The starting design is a 71-residue minibinder that lays two helices against a largely loop-built surface of a DUF3088 domain-containing protein from the PVC group. Structures and binding effects here are all model predictions, and experiments might show something different.

Target sequence: MAARDQLFLLPPLFPDPRAGLGPYHCPECLQVEGLLAAFPFLRDRVEVRYVDFPRPRADVVALIGTENQSCPVLVFAGEPPAGFAAAGRAPSGRSFASGYAAIAAAFAAAHGTSLPHP

Starting binder: SLVALYNMYYKLLMKLLKAVLELKRRRNEAAREGDEEEAEELEEEIRAKERIMRIIFKIMIAIEEAYMAQQ

Here is the predicted structure of the unmutated complex.
Amino acid sequence: MAARDQLFLLPPLFPDPRAGLGPYHCPECLQVEGLLAAFPFLRDRVEVRYVDFPRPRADVVALIGTENQSCPVLVFAGEPPAGFAAAGRAPSGRSFASGYAAIAAAFAAAHGTSLPHP
Amino acid sequence: SLVALYNMYYKLLMKLLKAVLELKRRRNEAAREGDEEEAEELEEEIRAKERIMRIIFKIMIAIEEAYMAQQ
Repeated sequence: MAARDQLFLLPPLFPDPRAGLGPYHCPECLQVEGLLAAFPFLRDRVEVRYVDFPRPRADVVALIGTENQSCPVLVFAGEPPAGFAAAGRAPSGRSFASGYAAIAAAFAAAHGTSLPHP
Repeated sequence: SLVALYNMYYKLLMKLLKAVLELKRRRNEAAREGDEEEAEELEEEIRAKERIMRIIFKIMIAIEEAYMAQQ
């Protein structure tokens, strides 16, 4: 079976000892959750994976290295979609889209979903 | 290891956080229903758990600093 692109998110409820009691969410992760809610078929196209807030985020690091472990991040199974120009490249050779705007653009190019309004 | 100890405290912190959120929802509901005694009991429970969470914050920061000192 062909591997799916992997979407890494922080859960919408986490503590941060240095920030205070919280709880917190990552705003960009919540924006990506919004796309998943608006286009539910995306959950059949990508593997959604939740990672704990503290670093290192081992499952992300294993794919794209410590310098690229910020969430949300979409790690492509293969080449980035045609028409998507904002992919990062990890030392492992894996391509990824980091942050809500890049992920939304990658989804639009690969899956025909909507773009962020300018 | 320091990493394992940190992760143990993180899991405990997550459990407390979820418990505090549930208590806050129940406190707000009790207040809306005019049950001031129940709301005050829940508020005390919230405060107690938040005190524990602040202690855990200090422990986790100390573990992190010890780890960073080792590299």

The binder's first helix runs from the target's Asp52 and Pro54, across Pro15, to its Leu13, Phe14 and Pro23. The second covers the target's Pro17, Gly20 and Leu21 and meets its Arg18 with glutamates. Both chains have a Leu13 and a Leu21, so ownership matters. Substitutions are always in the binder, and each trial is built on and compared with the best design so far, the incumbent.

The first trial puts isoleucine in place of Leu17, which packs against the target's Leu13, Phe14, Pro15 and Pro23, and alanine in place of Glu64, a salt-bridge partner of the target's Arg18. Predicted affinity decreases sharply, and the variant has no reliable pose. Branching close to the helix backbone or the missing charge could be responsible.

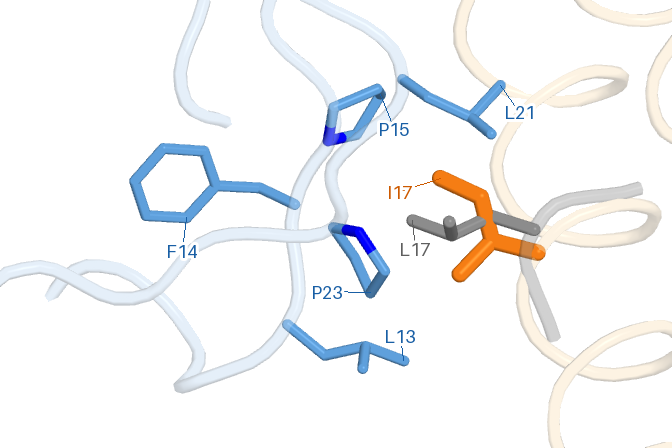
Isoleucine in place of Leu17 beside the target's Leu13, Phe14, Pro15 and Pro23, with the old side chain gray, the new one orange and target residues blue. The close-ups each come from a single predicted structure, whose polar contacts are dashed; only those that persist from model to model count as bonds in the text.

Next come leucine in place of Ile61, which rests on the target's Pro17 and Arg18, and histidine in place of Glu65, which pairs with that arginine. Together they are expected to hurt badly, and the binder cannot be placed with confidence. Histidine lacks the negative charge and leucine reshapes the packing, so either could disturb the hold on Arg18.

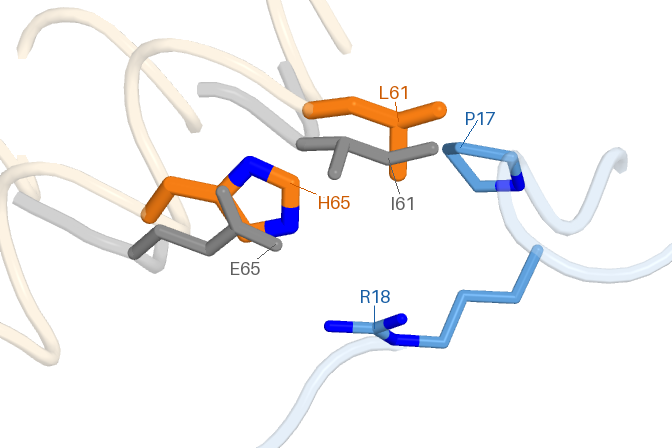
Leucine in place of Ile61 and histidine in place of Glu65, near the target's Pro17 and Arg18.

Phenylalanine in place of Leu17 is then tried alone, where the leucine lies among the target's Leu13, Phe14, Pro15 and Pro23. It is predicted to destabilize the complex greatly. With no dependable pose to inspect, a poor fit of the rigid ring is only a guess.

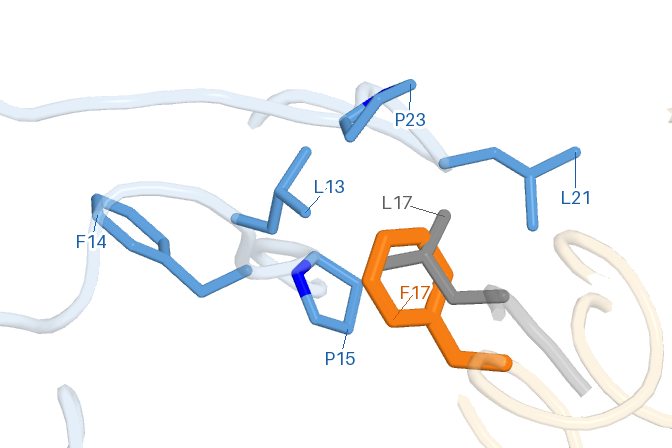
Phenylalanine in place of Leu17, with the target's Leu13, Phe14, Pro15, Leu21 and Pro23.

The fourth trial has alanine in place of Ile61, the residue against the target's Pro17 and Arg18. Predicted affinity decreases steeply, and the docking is uncertain. A methyl group probably cannot cover the proline ring and the arginine's aliphatic stem as isoleucine does.

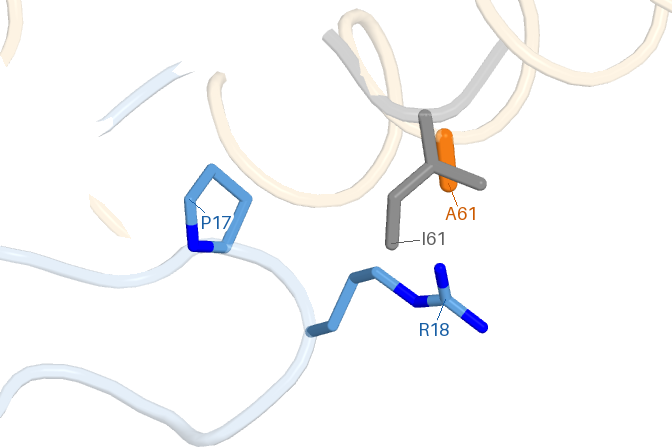
Alanine in place of Ile61, next to the target's Pro17 and Arg18.

Asparagine in place of Glu64 changes a salt-bridge partner of the target's Arg18. This is expected to hurt a great deal, and no trustworthy pose emerges. Asparagine is both neutral and shorter, which suggests that charge, reach or both matter here.

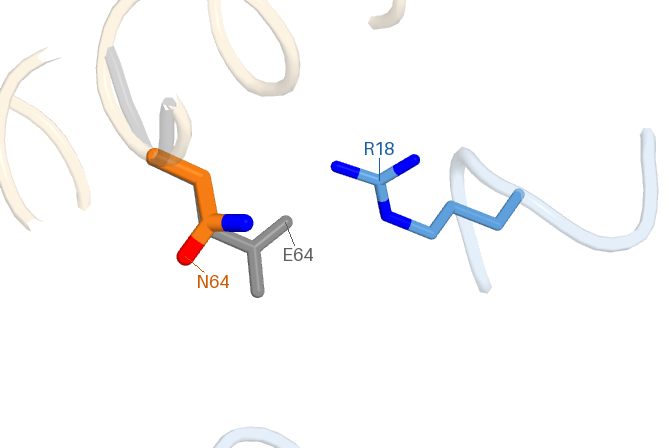
Asparagine in place of Glu64 near the target's Arg18, with the variant overlaid on the earlier design's pose.

The sixth trial combines alanine in place of the binder's Leu13, which touches the target's Pro15, with methionine in place of the binder's Leu21, which touches the target's Leu13 and Pro23. The pair is predicted to stabilize the complex, and it becomes the incumbent. Ala13 only grazes Pro15, Met21 keeps the leucine's partners, and the binder's Phe57 now reaches Pro15. Less bulk and a more flexible side chain may let the helices settle, though the credit cannot be divided.

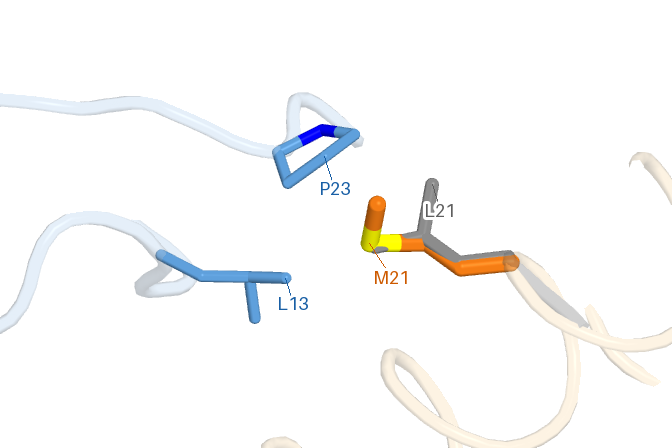
Methionine in place of the binder's Leu21, beside the target's Leu13 and Pro23.

On this background, phenylalanine in place of Leu17 returns, with the leucine still against the target's Leu13, Phe14, Pro15 and Pro23. Predicted affinity decreases by a wide margin. The ring keeps those neighbours, but on the binder Tyr10 leaves the target's Pro15, Ile61 leaves Pro17, and Glu65 loses its salt bridge to Arg18. Accommodating it seems to shift the binder at the expense of distant contacts.

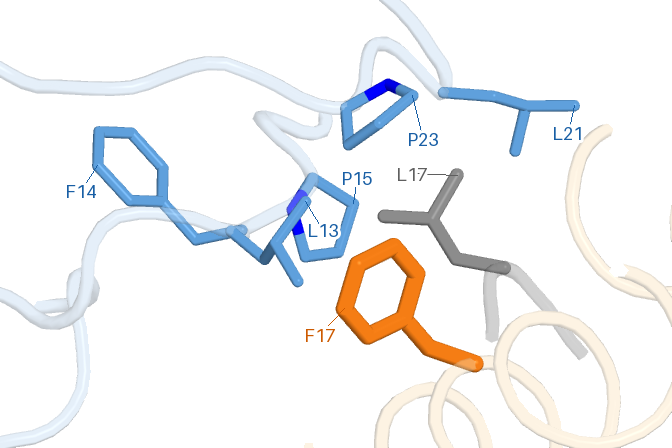
Phenylalanine in place of Leu17, among the target's Leu13, Phe14, Pro15, Leu21 and Pro23.

The eighth trial has glutamine in place of Glu50, which lies on the target's Leu21, and phenylalanine in place of Glu64, which pairs with the target's Arg18. The combination is expected to hurt severely. Gln50 keeps its packing, while Phe64 leans on the arginine with no salt bridge. That lost charge pairing is the likelier cause, in line with the asparagine result.

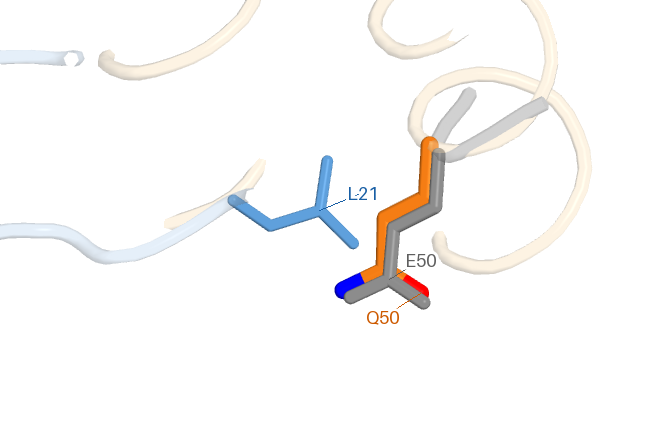
Glutamine in place of Glu50, next to the target's Leu21.

Tryptophan in place of Met21 comes with isoleucine in place of Phe57. The methionine touches the target's Leu13 and Pro23, and the phenylalanine spans the target's Pro15, Pro17 and Leu21. The prediction is a strongly destabilized complex. Trp21 loses Pro23, Ile57 loses Pro15, and the binder's Glu65 parts from Arg18. Extra bulk at one site and reduced reach at the other could each unsettle the fit.

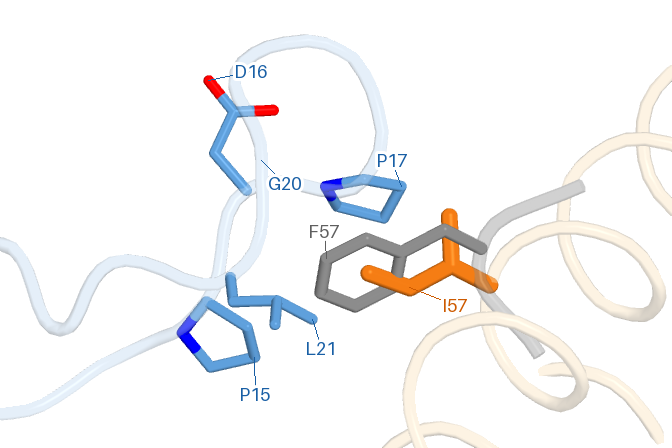
Isoleucine in place of Phe57, along the target's Pro15, Asp16, Pro17, Gly20 and Leu21.

The tenth trial puts proline in place of Tyr10, which packs on the target's Pro15, Asp52 and Pro54, and glutamine in place of Met14, another neighbour of Pro15. Predicted affinity decreases heavily. Pro10 retains Asp52 and Pro54 but not Pro15. Gln14 hydrogen-bonds to the backbone of the target's Leu13, and the binder's Tyr6 to that of the target's Arg55. These bonds apparently cannot offset uncovering Pro15 and putting proline, a poor helix former, into the helix.

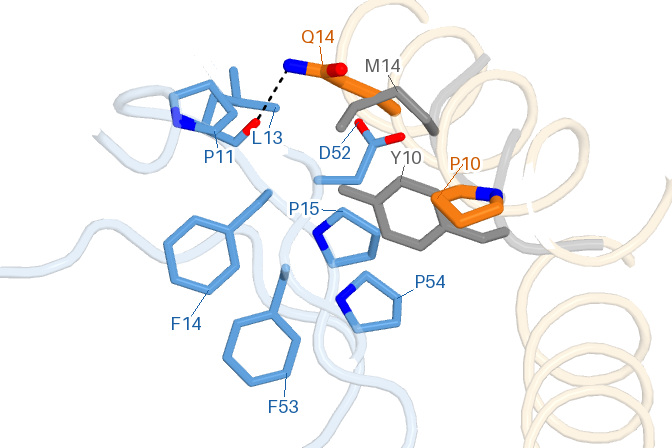
Proline in place of Tyr10 and glutamine in place of Met14, facing the target's Leu13, Pro15, Asp52 and Pro54.

Then come serine in place of Ala13, which grazes the target's Pro15, and tyrosine in place of Leu17, amid the target's Leu13, Phe14, Pro15 and Pro23. Predicted affinity is essentially unchanged, and the incumbent stays. Ser13 packs on Pro15. Tyr17 keeps the leucine's partners, adds the target's Gly22 and hydrogen-bonds to the backbone of the target's Leu21. The binder's Tyr10 gains a hydrogen bond to the target's Phe53 backbone, while its Met21 loses Pro23. Since phenylalanine fares so poorly at 17, the new hydrogen bonds or the serine may be compensating for an awkward ring.

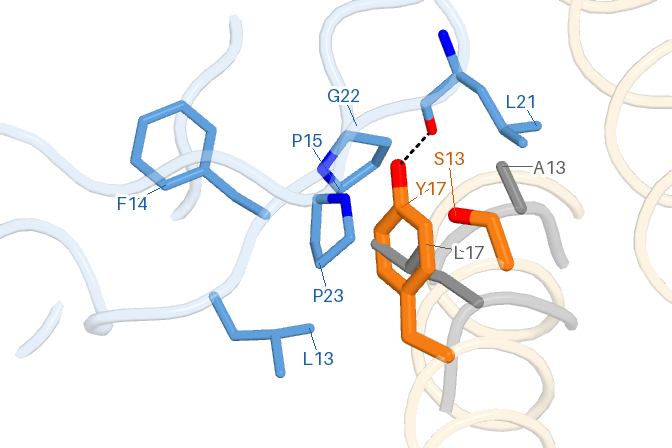
Tyrosine in place of Leu17 and serine in place of Ala13, with the target's Leu13, Phe14, Pro15, Leu21, Gly22 and Pro23.

The twelfth trial pairs glutamate in place of Arg54, which packs on the target's Leu21, with tyrosine in place of Glu64, the partner of the target's Arg18. This is predicted to destabilize the complex substantially. Glu54 still touches the leucine and Tyr64 lies against Arg18, but the salt bridges from both 64 and 65 are gone, and Met21 slips off the target's Leu13. A ring again looks a poor substitute for the carboxylate, although the charge reversal at 54 may contribute.

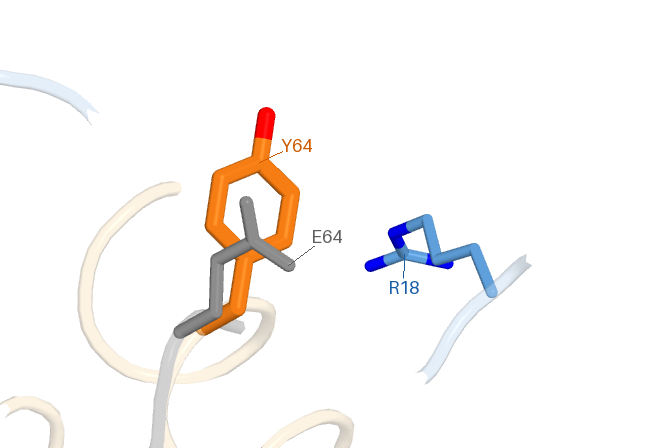
Tyrosine in place of Glu64, beside the target's Arg18.

Phenylalanine in place of Met60, which covers the target's Pro17, is tried with aspartate in place of Glu64, opposite the target's Arg18. They are expected to hurt considerably. Yet Phe60 still packs on Pro17 and Asp64 keeps the salt bridge, with only the binder's Leu17 losing the target's Phe14. The contacts explain little of so large a drop, though a shorter acid or a bulkier ring might strain the fit.

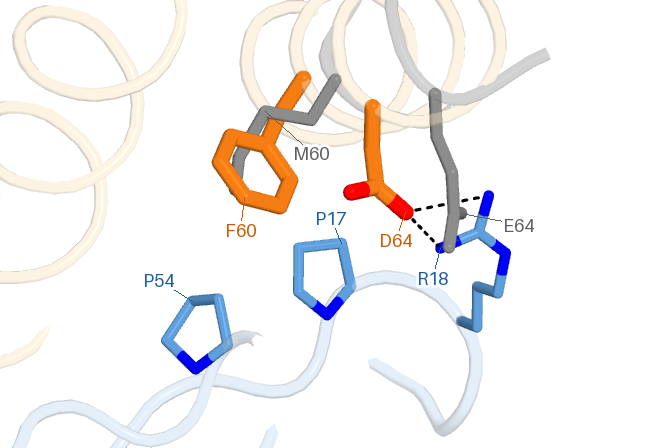
Phenylalanine in place of Met60 and aspartate in place of Glu64, with the target's Pro17, Arg18 and Pro54.

The fourteenth trial has only phenylalanine in place of Met53, which rests on the target's Leu21. A large decrease in predicted affinity follows. The ring keeps that contact and the binder's Leu17 gains one with the same leucine, so the contacts do not account for the result. Methionine's flexibility may be what suits this spot.

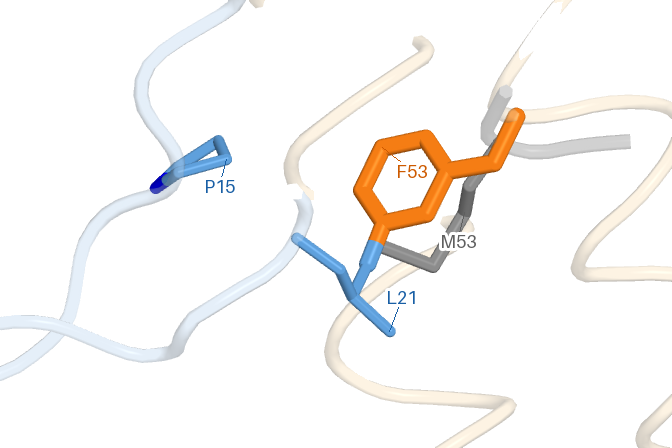
Phenylalanine in place of the binder's Met53, near the target's Pro15 and Leu21.

Histidine in place of Tyr10 accompanies glutamine in place of Phe57. The tyrosine touches the target's Pro15, Asp52 and Pro54, and the phenylalanine the target's Pro15, Pro17 and Leu21. The pair is expected to hurt, though less drastically than the earlier losses. His10 keeps the tyrosine's partners, while Gln57 gives up Pro15 and hydrogen-bonds to the backbone of the target's Gly20. Elsewhere, the binder's Val3 gains the target's Pro56 and its Leu17 loses Phe14. More polar side chains probably cover these prolines less well.

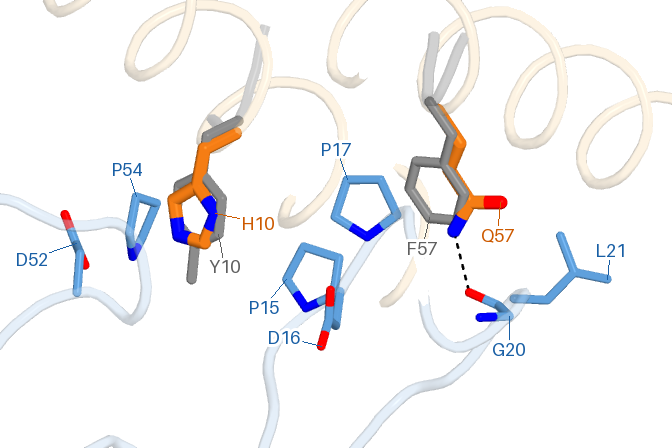
Glutamine in place of Phe57 and histidine in place of Tyr10, with the target's Pro15, Pro17, Gly20, Leu21, Asp52 and Pro54.

The sixteenth trial has leucine in place of Met14, which packs on the target's Pro15, and alanine in place of Met21, which packs on the target's Leu13 and Pro23. Predicted affinity increases, and both substitutions are carried forward. Leu14 brushes the target's Leu13, Phe14 and Pro15, and Ala21 only skims that same leucine. Lighter contact hardly explains a gain, but reduced crowding or alanine's preference for helices might, and neither substitution is tested alone.

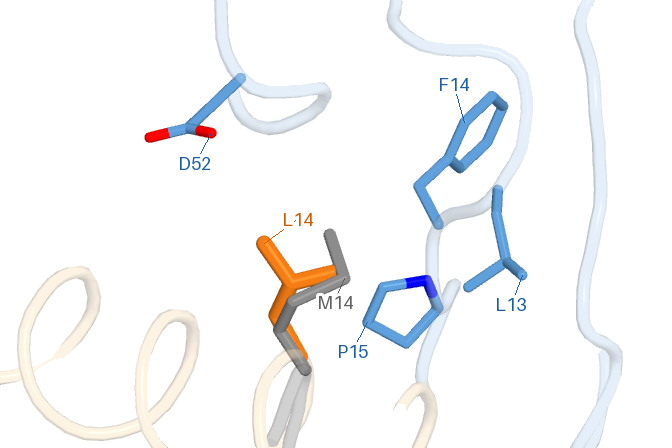
Leucine in place of Met14, near the target's Leu13, Phe14, Pro15 and Asp52.

Next is alanine in place of Leu17, whose side chain lies against the target's Leu13, Phe14, Pro15 and Pro23. It is predicted to stabilize the complex and joins the incumbent. Ala17 makes only glancing contact with the target's Leu13 and Pro23, while the binder's Ala13 now packs on Pro15. A small residue plausibly lets the helix sit closer, whereas a large one may be tolerated only with compensation, as tyrosine seems to be.

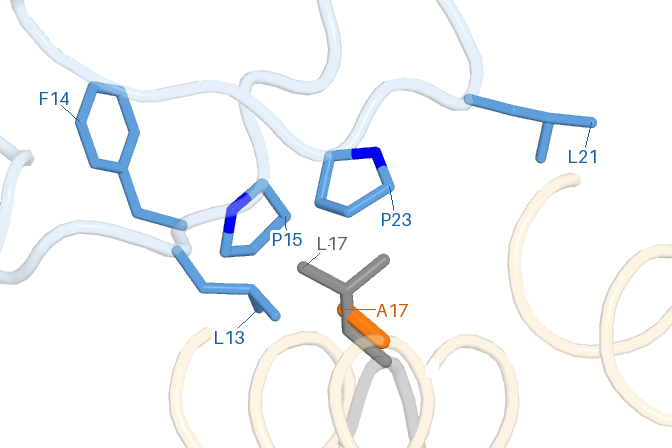
Alanine in place of Leu17, with the target's Leu13, Phe14, Pro15, Leu21 and Pro23.

That design is the best of the run, with a confidently modelled interface and a predicted affinity far above that of the start. It differs by Ala13, Leu14, Ala17 and Ala21, all on the first helix.

Final binder: SLVALYNMYYKLALKLAKAVAELKRRRNEAAREGDEEEAEELEEEIRAKERIMRIIFKIMIAIEEAYMAQQ

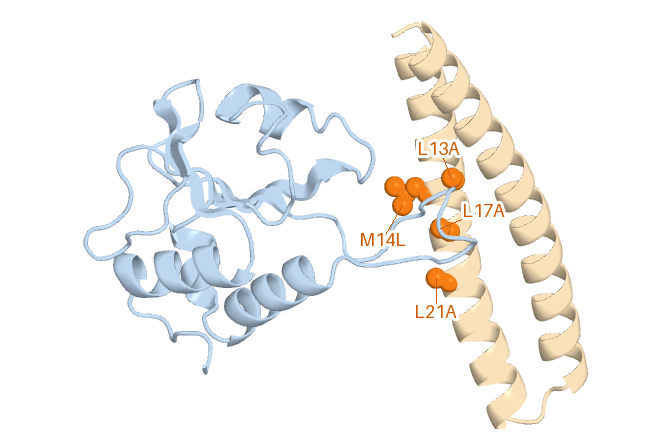
The final complex, with the target pale blue, the binder pale orange and the side chains that differ from the start as orange spheres.

For this target, the predictions favor a first helix with small side chains at 13, 17 and 21, and a leucine at 14 against the target's Leu13 and Pro15, although only the alanine at 17 is tested alone. In the final model the binder's Tyr6 and Tyr10 cover the target's Pro54, Tyr10 also reaches its Pro15, Asp52 and Phe53, and the binder's Lys11 forms a salt bridge with Asp52.

On the second helix, they favor hydrophobic cover for the target's loop: Phe57 across Pro15, Pro17 and Leu21, Met60 and Ile61 on Pro17, and a flexible Met53 on the target's Leu21, alongside the aliphatic parts of the binder's Glu50 and Arg54. The target's Arg18 is best met by glutamates at 64 and 65. Every variant replacing either does far worse, though only asparagine at 64 is isolated.

The clearest things to avoid are phenylalanine at 17 or 53, alanine at 61 and loss of the glutamate at 64. Paired substitutions also argue against proline at 10, tryptophan at 21 and giving up the ring at 57. Added hydrogen bonds bring no net predicted gain in these trials, which instead favor a slim first helix beside an intact second one.